A tyrosine sits on a helix near the start of the addiction module antidote protein from Gammaproteobacteria, with a glutamate about one turn away on either side. A second helical stretch adds leucine, valine and arginine side chains, making a site that mixes greasy surface with both kinds of charge.

The target sequence is: MQSPEEVASYLNEALEDGDEALLLVALRRVAKNYPGGIRGLSNDLEMNRSSLNNALAPGGNPTIKTLRKIVDQLGYEIQLVPKQRNDHAEIT

The binder is a nanobody, which starts as: QVQLVESGGGLVQAGDSLRLSCAASGLSIRLYTLGWFRQAPGREREFVASIRGAGITDYGTDSVKGRFAISRDNAKNTMYLQMNSLKPEDTAVYYCAARDFFGGPSDVQYWGQGTQVTVSS

In silico complex, binder last:
Amino acid sequence: MQSPEEVASYLNEALEDGDEALLLVALRRVAKNYPGGIRGLSNDLEMNRSSLNNALAPGGNPTIKTLRKIVDQLGYEIQLVPKQRNDHAEIT
Amino acid sequence: QVQLVESGGGLVQAGDSLRLSCAASGLSIRLYTLGWFRQAPGREREFVASIRGAGITDYGTDSVKGRFAISRDNAKNTMYLQMNSLKPEDTAVYYCAARDFFGGPSDVQYWGQGTQVTVSS
Repeated sequence: MQSPEEVASYLNEALEDGDEALLLVALRRVAKNYPGGIRGLSNDLEMNRSSLNNALAPGGNPTIKTLRKIVDQLGYEIQLVPKQRNDHAEIT
Repeated sequence: QVQLVESGGGLVQAGDSLRLSCAASGLSIRLYTLGWFRQAPGREREFVASIRGAGITDYGTDSVKGRFAISRDNAKNTMYLQMNSLKPEDTAVYYCAARDFFGGPSDVQYWGQGTQVTVSS
């Protein structure tokens, strides 16, 4: 079982290139591994299950408020980190 | 369709270095645990190294750890294995593998066809 730290890193990595669709795919995978799956998560959020499915679906576009609610319930928080000067990748 | 294609194998002498590449298509490597396995003639396939998520790595044995380094380039959707201080015992076919982030060690979903590495003494 992956640790909360590993899951956080997984989610952050999915977002790194500014590809919001990839973040949603990663979030859906984390949600499927939540206790009770997507259904359990929607119940704990007190959110309509179809609304949660749509938010995390391919091509979904959740509001910032909805995204924060989902992330908070999964046990994580959103933070802004100052951008580093990206001279190039360390891999050659 | 998902495809993993290894390259970079060859014949080298003990002490030399090689870098293997695994180019992926049909999946985003950021969402998978990627790994290298190897199989020498008459032996079982053995785990060499893996990389997942935010660059978390694992290595199969102490002799591999410290000589081999797994890495990836998400922009090129490619994984690498840098192999230094090669020994004849490293001679094997090296396979690229991918499994889901939440999958277990035995849940490899995709395999490459392999690339031969031969290390002469």

Every structure and binding outcome described here is computed, and none is measured. Each trial makes a mutation in the parent sequence, meaning the best design so far, and is judged against it. Residues are numbered sequentially along each chain, not by an antibody scheme, and CDR1, CDR2 and CDR3 are the nanobody's binding loops.

Problem: What does Phe101Thr, in the binder's CDR3, do to the starting design?

Solution: It is expected to hurt. An aromatic ring gives way to a small polar side chain, but neither design settles reliably on the target, so no particular contact can be blamed. Phe101 stays.

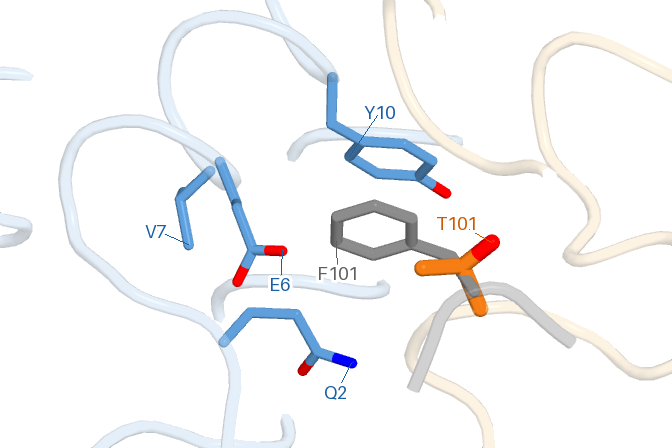
Phe101Thr is shown with target Gln2, Glu6, Val7 and Tyr10, with the old side chain gray, the new one orange and the target's residues blue. Each close-up shows one of several predicted models, with close polar atoms joined by dashes; some don't hold up in repeat predictions, and the text doesn't count them.

Problem: How does Ser28Thr fare in CDR1?

Solution: It ranks lower and is dropped. Threonine keeps the hydroxyl and adds a methyl group. With the nanobody's placement uncertain before and after, the cause is unclear.

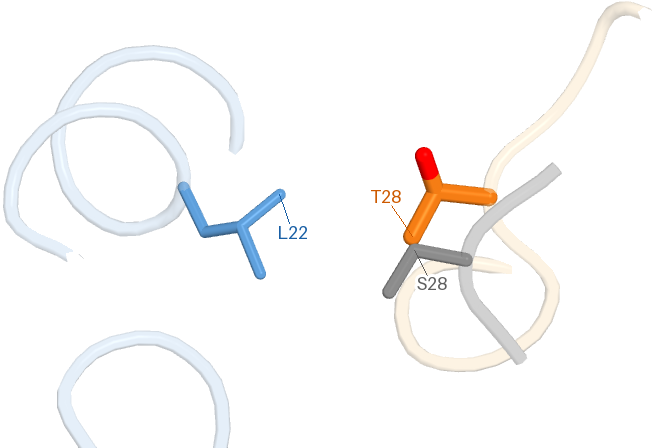
Ser28Thr is shown with target Leu22.

Problem: What about a negative charge at the same position, Ser28Asp?

Solution: The predicted effect is negative. The carboxylate brings no well-defined binding arrangement, so there are no contacts to interpret, and the parent sequence stands.

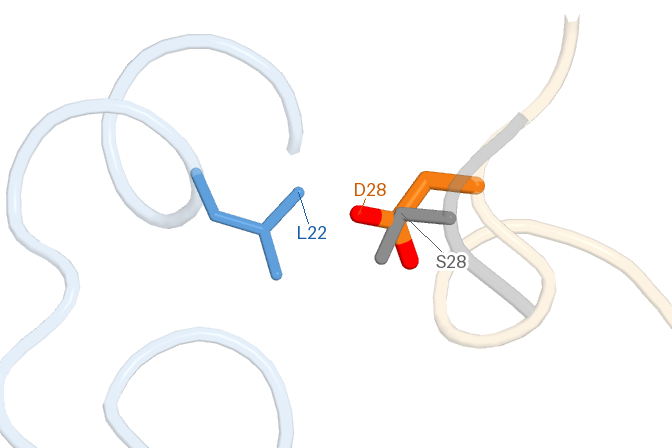
Ser28Asp appears alongside target Leu22.

Problem: And if Ser28Gly removes that side chain altogether?

Solution: This also comes out behind, with the placement still unresolved. Serine stays, having outranked a larger, a charged and a smaller replacement.

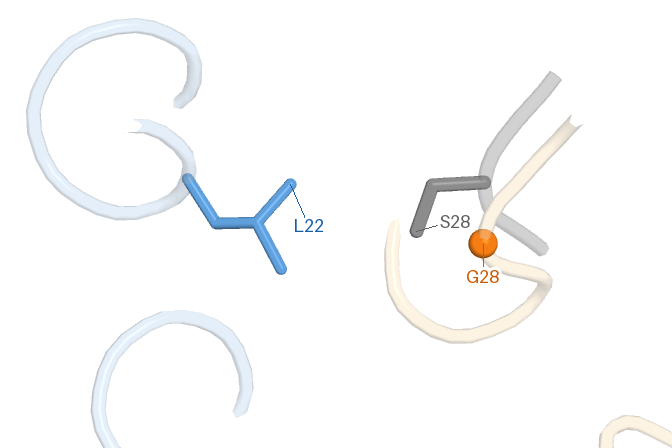
Target Leu22 is drawn with Ser28Gly.

Problem: What happens with Ala54Asp in CDR2?

Solution: It is predicted to bind worse and is set aside. An added acid might sit poorly by the target's glutamate-bearing helix, though without a dependable model of the complex that is only a guess.

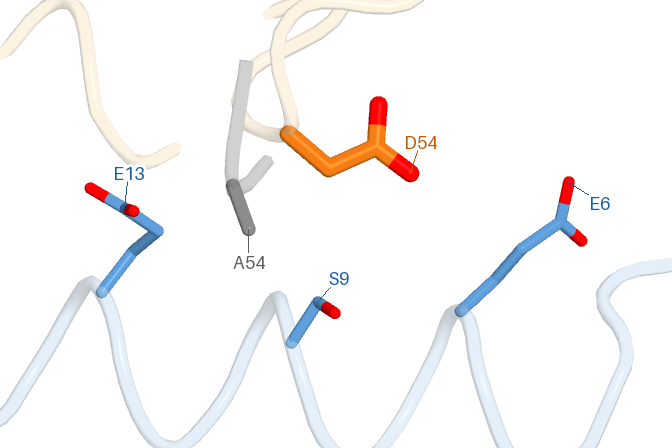
Ala54Asp is shown with target Glu6, Ser9 and Glu13.

Problem: How does CDR3 respond to Phe102Gln?

Solution: The design ranks lower, so Phe102 remains. A flexible amide replaces a hydrophobic ring, but neither version is positioned well enough to show what is lost.

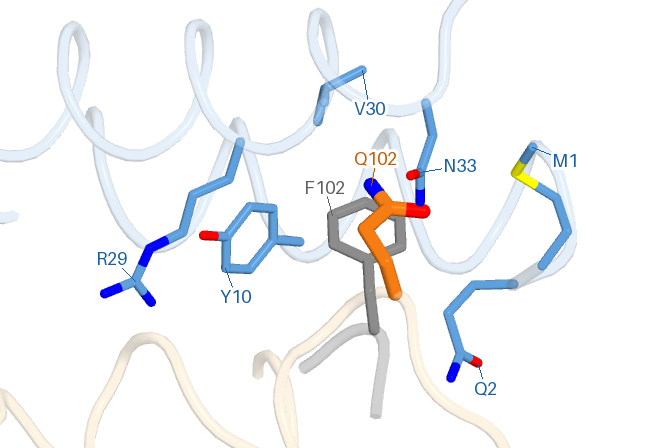
Phe102Gln appears with target residues including Tyr10, Arg29, Val30 and Asn33.

Problem: What does the shorter amide of Phe102Asn do?

Solution: It too is expected to hurt and is discarded. The complex remains ill-defined, although the two amide results together suggest that this position prefers a large nonpolar group.

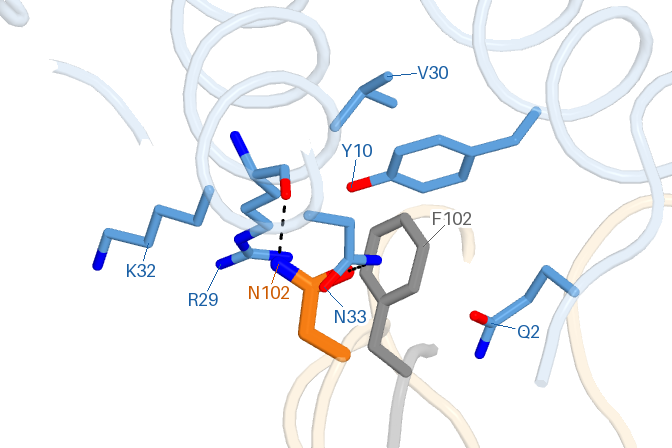
Phe102Asn is drawn with target residues including Tyr10, Arg29, Lys32 and Asn33.

Problem: What follows when Gly53Asn adds a side chain in CDR2?

Solution: It comes out ahead in the prediction and becomes the parent sequence. The glycine version has no reliable placement, whereas the binder's Asn53 rests against target Ser9, Tyr10 and Glu13 and forms a hydrogen bond to Glu13. A compact, neutral amide can donate a hydrogen bond to a carboxylate, which plausibly helps locate the loop on this helix.

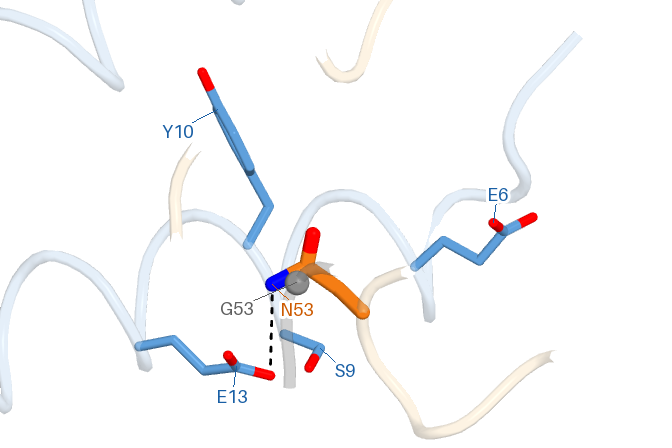
Gly53Asn is shown with target Glu6, Ser9, Tyr10 and Glu13.

Problem: Next door, what is the effect of Ala54Gly?

Solution: The predicted effect is positive, and the mutation is carried forward. The backbone of the binder's Ala54 hydrogen-bonds to target Ser9, while that of Gly54 bonds to Glu13. Elsewhere, the binder's Arg30 gains contact with target Leu22. Glycine's small size and flexibility may let the nanobody settle differently, which would also fit the earlier setback with the larger aspartate.

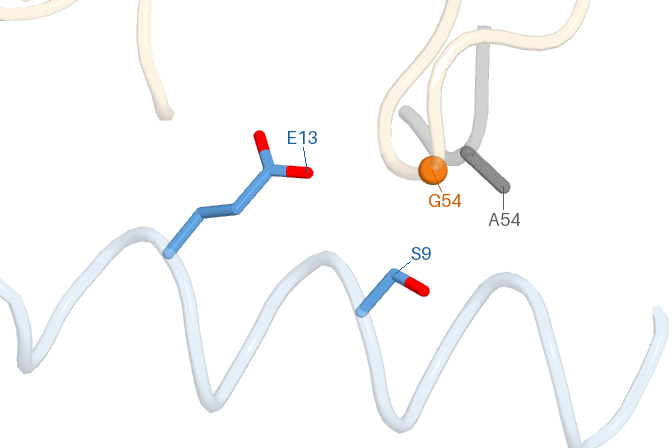
Ala54Gly appears with target Ser9 and Glu13.

Problem: How does Asn53Glu compare with this parent sequence?

Solution: It is predicted to bind far worse, so Asn53 stays. The asparagine's contacts with target Ser9, Tyr10 and Glu13 give way to a complex with no trustworthy arrangement. A likely reason is that glutamate is longer and presents a negative charge to Glu13 in place of a hydrogen bond donor.

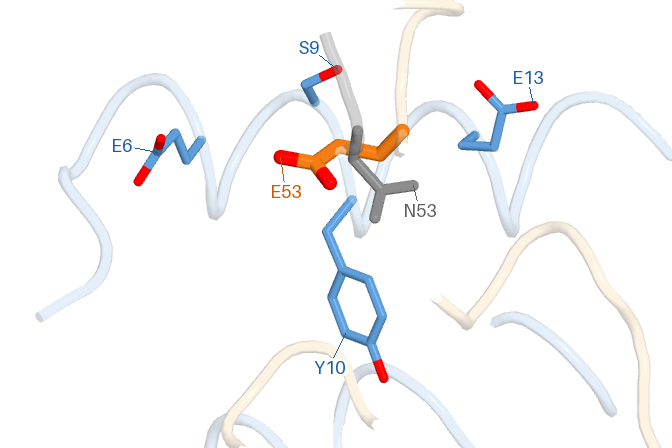
Asn53Glu is drawn with target Glu6, Ser9, Tyr10 and Glu13.

Problem: What comes of removing a hydroxyl from CDR1 with Tyr32Phe?

Solution: The prediction is essentially unchanged, and the parent sequence is kept. The binder's Tyr32 only grazes target Arg29, and Phe32 has no consistent contact with the target. The hydroxyl seems to contribute little.

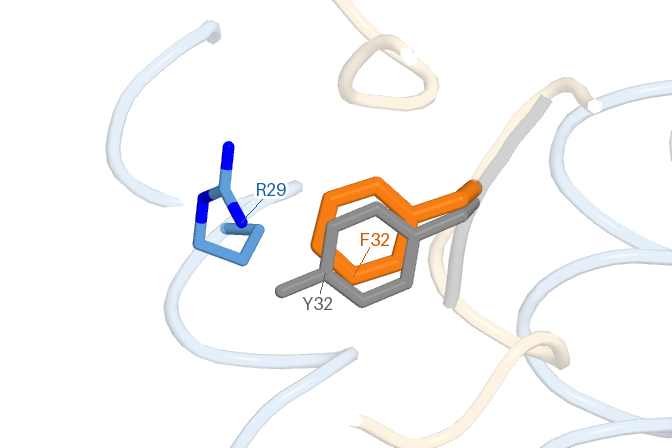
Tyr32Phe is shown with target Arg29.

Problem: What does Phe101Pro do in CDR3?

Solution: It ranks about level and is not adopted. The binder's Phe101 lies against target Gln2, Glu6, Val7 and Tyr10, with a backbone hydrogen bond to Gln2. Pro101 touches Met1 and Tyr10, and bonds backbone to backbone with Met1. The binder's Phe102 also gains contact with Met1, but its Leu31 loses target Ala26 and its Asn74 loses a hydrogen bond to target Glu13. These gains and losses may roughly cancel.

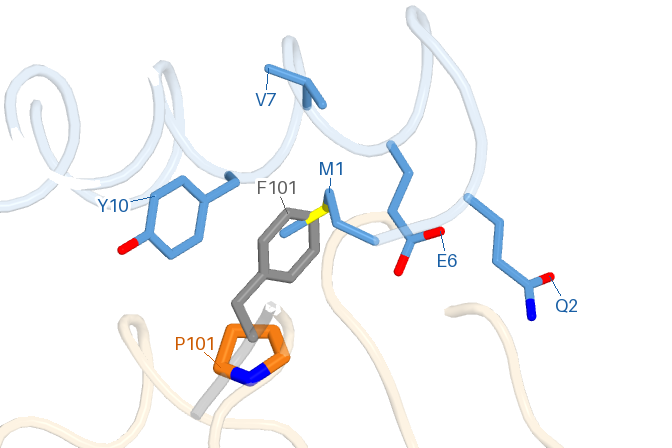
Phe101Pro appears with target Met1, Gln2, Glu6, Val7 and Tyr10.

Problem: How does a positive charge in CDR2, Ile56Arg, play out?

Solution: It comes out behind in the prediction, and Ile56 stays. The isoleucine leans on target Glu6, and arginine turns that contact into a salt bridge, while the binder's Arg30 loses touch with target Leu22. Exposed charges are already well solvated by water, so the new pairing may not repay the lost packing.

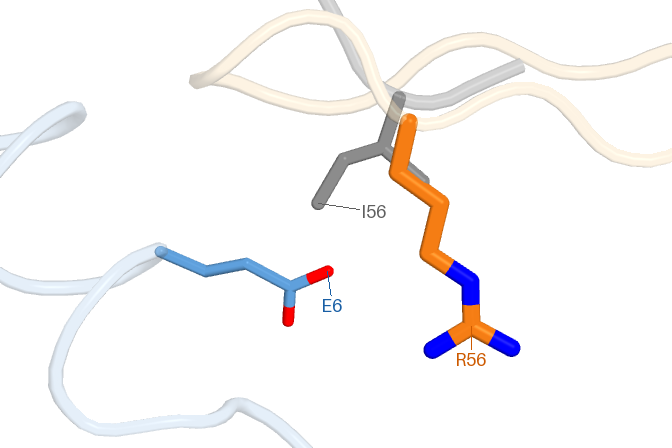
Ile56Arg is drawn with target Glu6.

Problem: What about the opposite exchange in CDR1, Arg30Ile?

Solution: It is expected to help and joins the parent sequence. The binder's Arg30 forms salt bridges with target Glu16 and Asp17, hydrogen-bonds to the backbone of Glu13, and touches Glu13, Asp17 and Leu22. Ile30 gives up the polar bonds, keeps that packing and adds Ala14. The alanine and leucine offer a nonpolar patch, which probably suits a compact hydrophobic side chain better than a long, flexible, charged one.

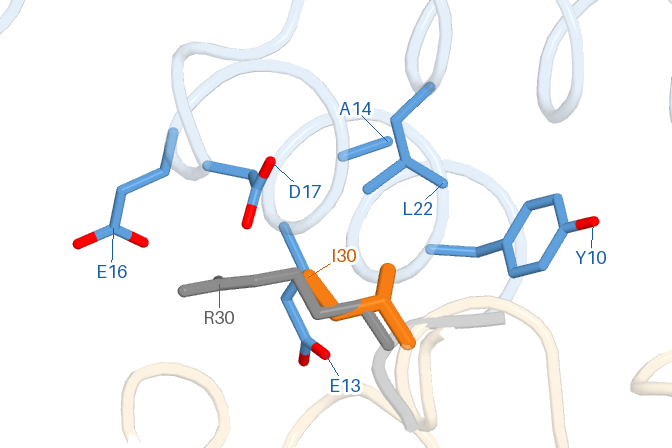
Arg30Ile is shown with target Tyr10, Glu13, Ala14, Glu16, Asp17 and Leu22.

Problem: What happens when Phe102Leu swaps one hydrophobic side chain for another in CDR3?

Solution: The design ranks far lower, and Phe102 is retained. The ring contacts target Tyr10, Arg29, Val30 and Asn33, and leucine keeps all but Tyr10. New backbone hydrogen bonds, from binder Leu31 to target Arg29 and from binder Gly54 to target Ser9, do not make up the difference. Together with the glutamine and asparagine results, this suggests that the ring matters because it spans both helical stretches.

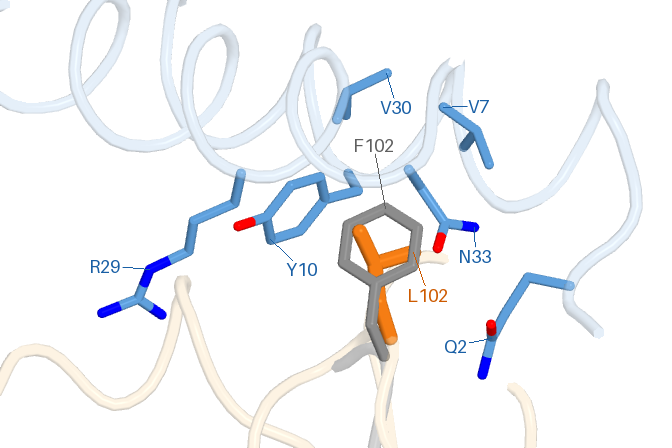
Phe102Leu appears with target Gln2, Val7, Tyr10, Arg29, Val30 and Asn33.

Problem: How does Arg52Ile fare in CDR2?

Solution: It is predicted to bind worse, so Arg52 stays. A salt bridge with target Glu6 becomes simple packing, although the binder's Leu31 gains a backbone hydrogen bond to target Arg29. Charge pairing with Glu6 appears to be worthwhile from this position.

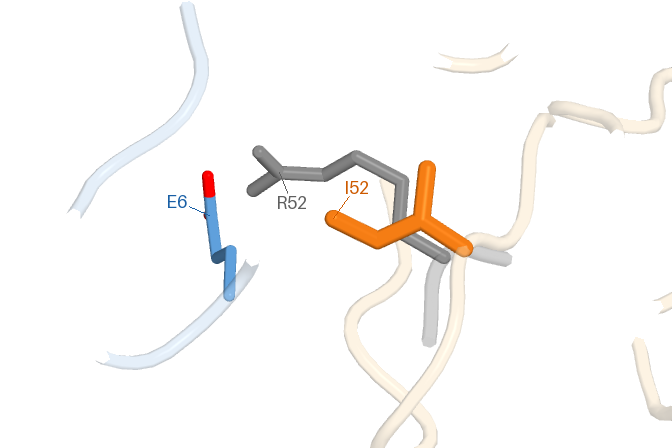
Arg52Ile is shown with target Glu6.

Problem: What does an aromatic ring do in CDR2, with Asn53Tyr?

Solution: The predicted effect is strongly negative, and the parent sequence stands. Asn53 fits against target Ser9, Tyr10 and Glu13, but the tyrosine version cannot be placed with any certainty. Tyrosine can also donate a hydrogen bond, yet it is probably too bulky to meet Glu13 as asparagine does.

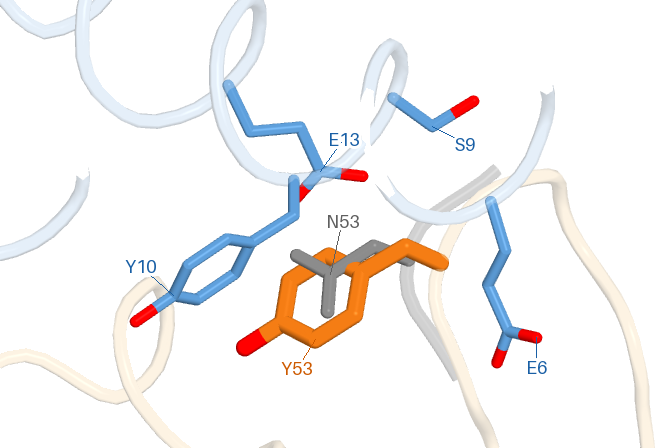
Asn53Tyr is drawn with target Glu6, Ser9, Tyr10 and Glu13.

The best design carries Arg30Ile, Gly53Asn and Ala54Gly. It ranks far higher than the start, and its interface is predicted with moderate confidence.

Its sequence is: QVQLVESGGGLVQAGDSLRLSCAASGLSIILYTLGWFRQAPGREREFVASIRNGGITDYGTDSVKGRFAISRDNAKNTMYLQMNSLKPEDTAVYYCAARDFFGGPSDVQYWGQGTQVTVSS

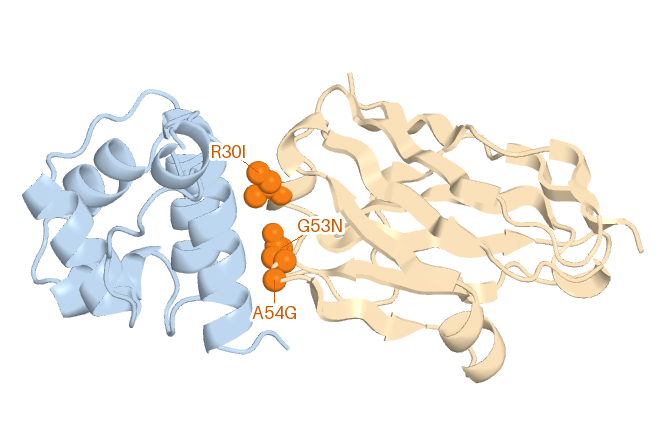
The whole final complex is shown with the target pale blue, the binder pale orange and the side chains that differ from the start as orange spheres.

So what does this target want? Along its acidic helix, the predictions favor a compact, neutral hydrogen bond donor at binder position 53 and glycine at 54. Both engage target Glu13, as does the nanobody's framework residue Asn74. Target Glu6 is best served by a positive charge from binder Arg52 and packing from Ile56.

On the target's nonpolar surface, the predictions favor hydrophobic side chains of suitable shape. Binder Ile30 covers target Ala14 and Leu22, while binder Leu31 and the ring of Phe102 each link target Tyr10 to the helix bearing Arg29. That arginine also pairs with binder Asp100, though neither Asp100 nor Leu31 is tested by mutation. Binder position 101 does about equally well with phenylalanine or proline, and serine is the preferred residue of those tried at 28.

The predictions argue most strongly against glutamate or tyrosine at binder position 53 and leucine at 102. They also disfavor amides at 102, threonine at 101 and aspartate at 54. Salt bridges need judging one at a time: arginine ranks above isoleucine at position 52, but below it at 30 and 56.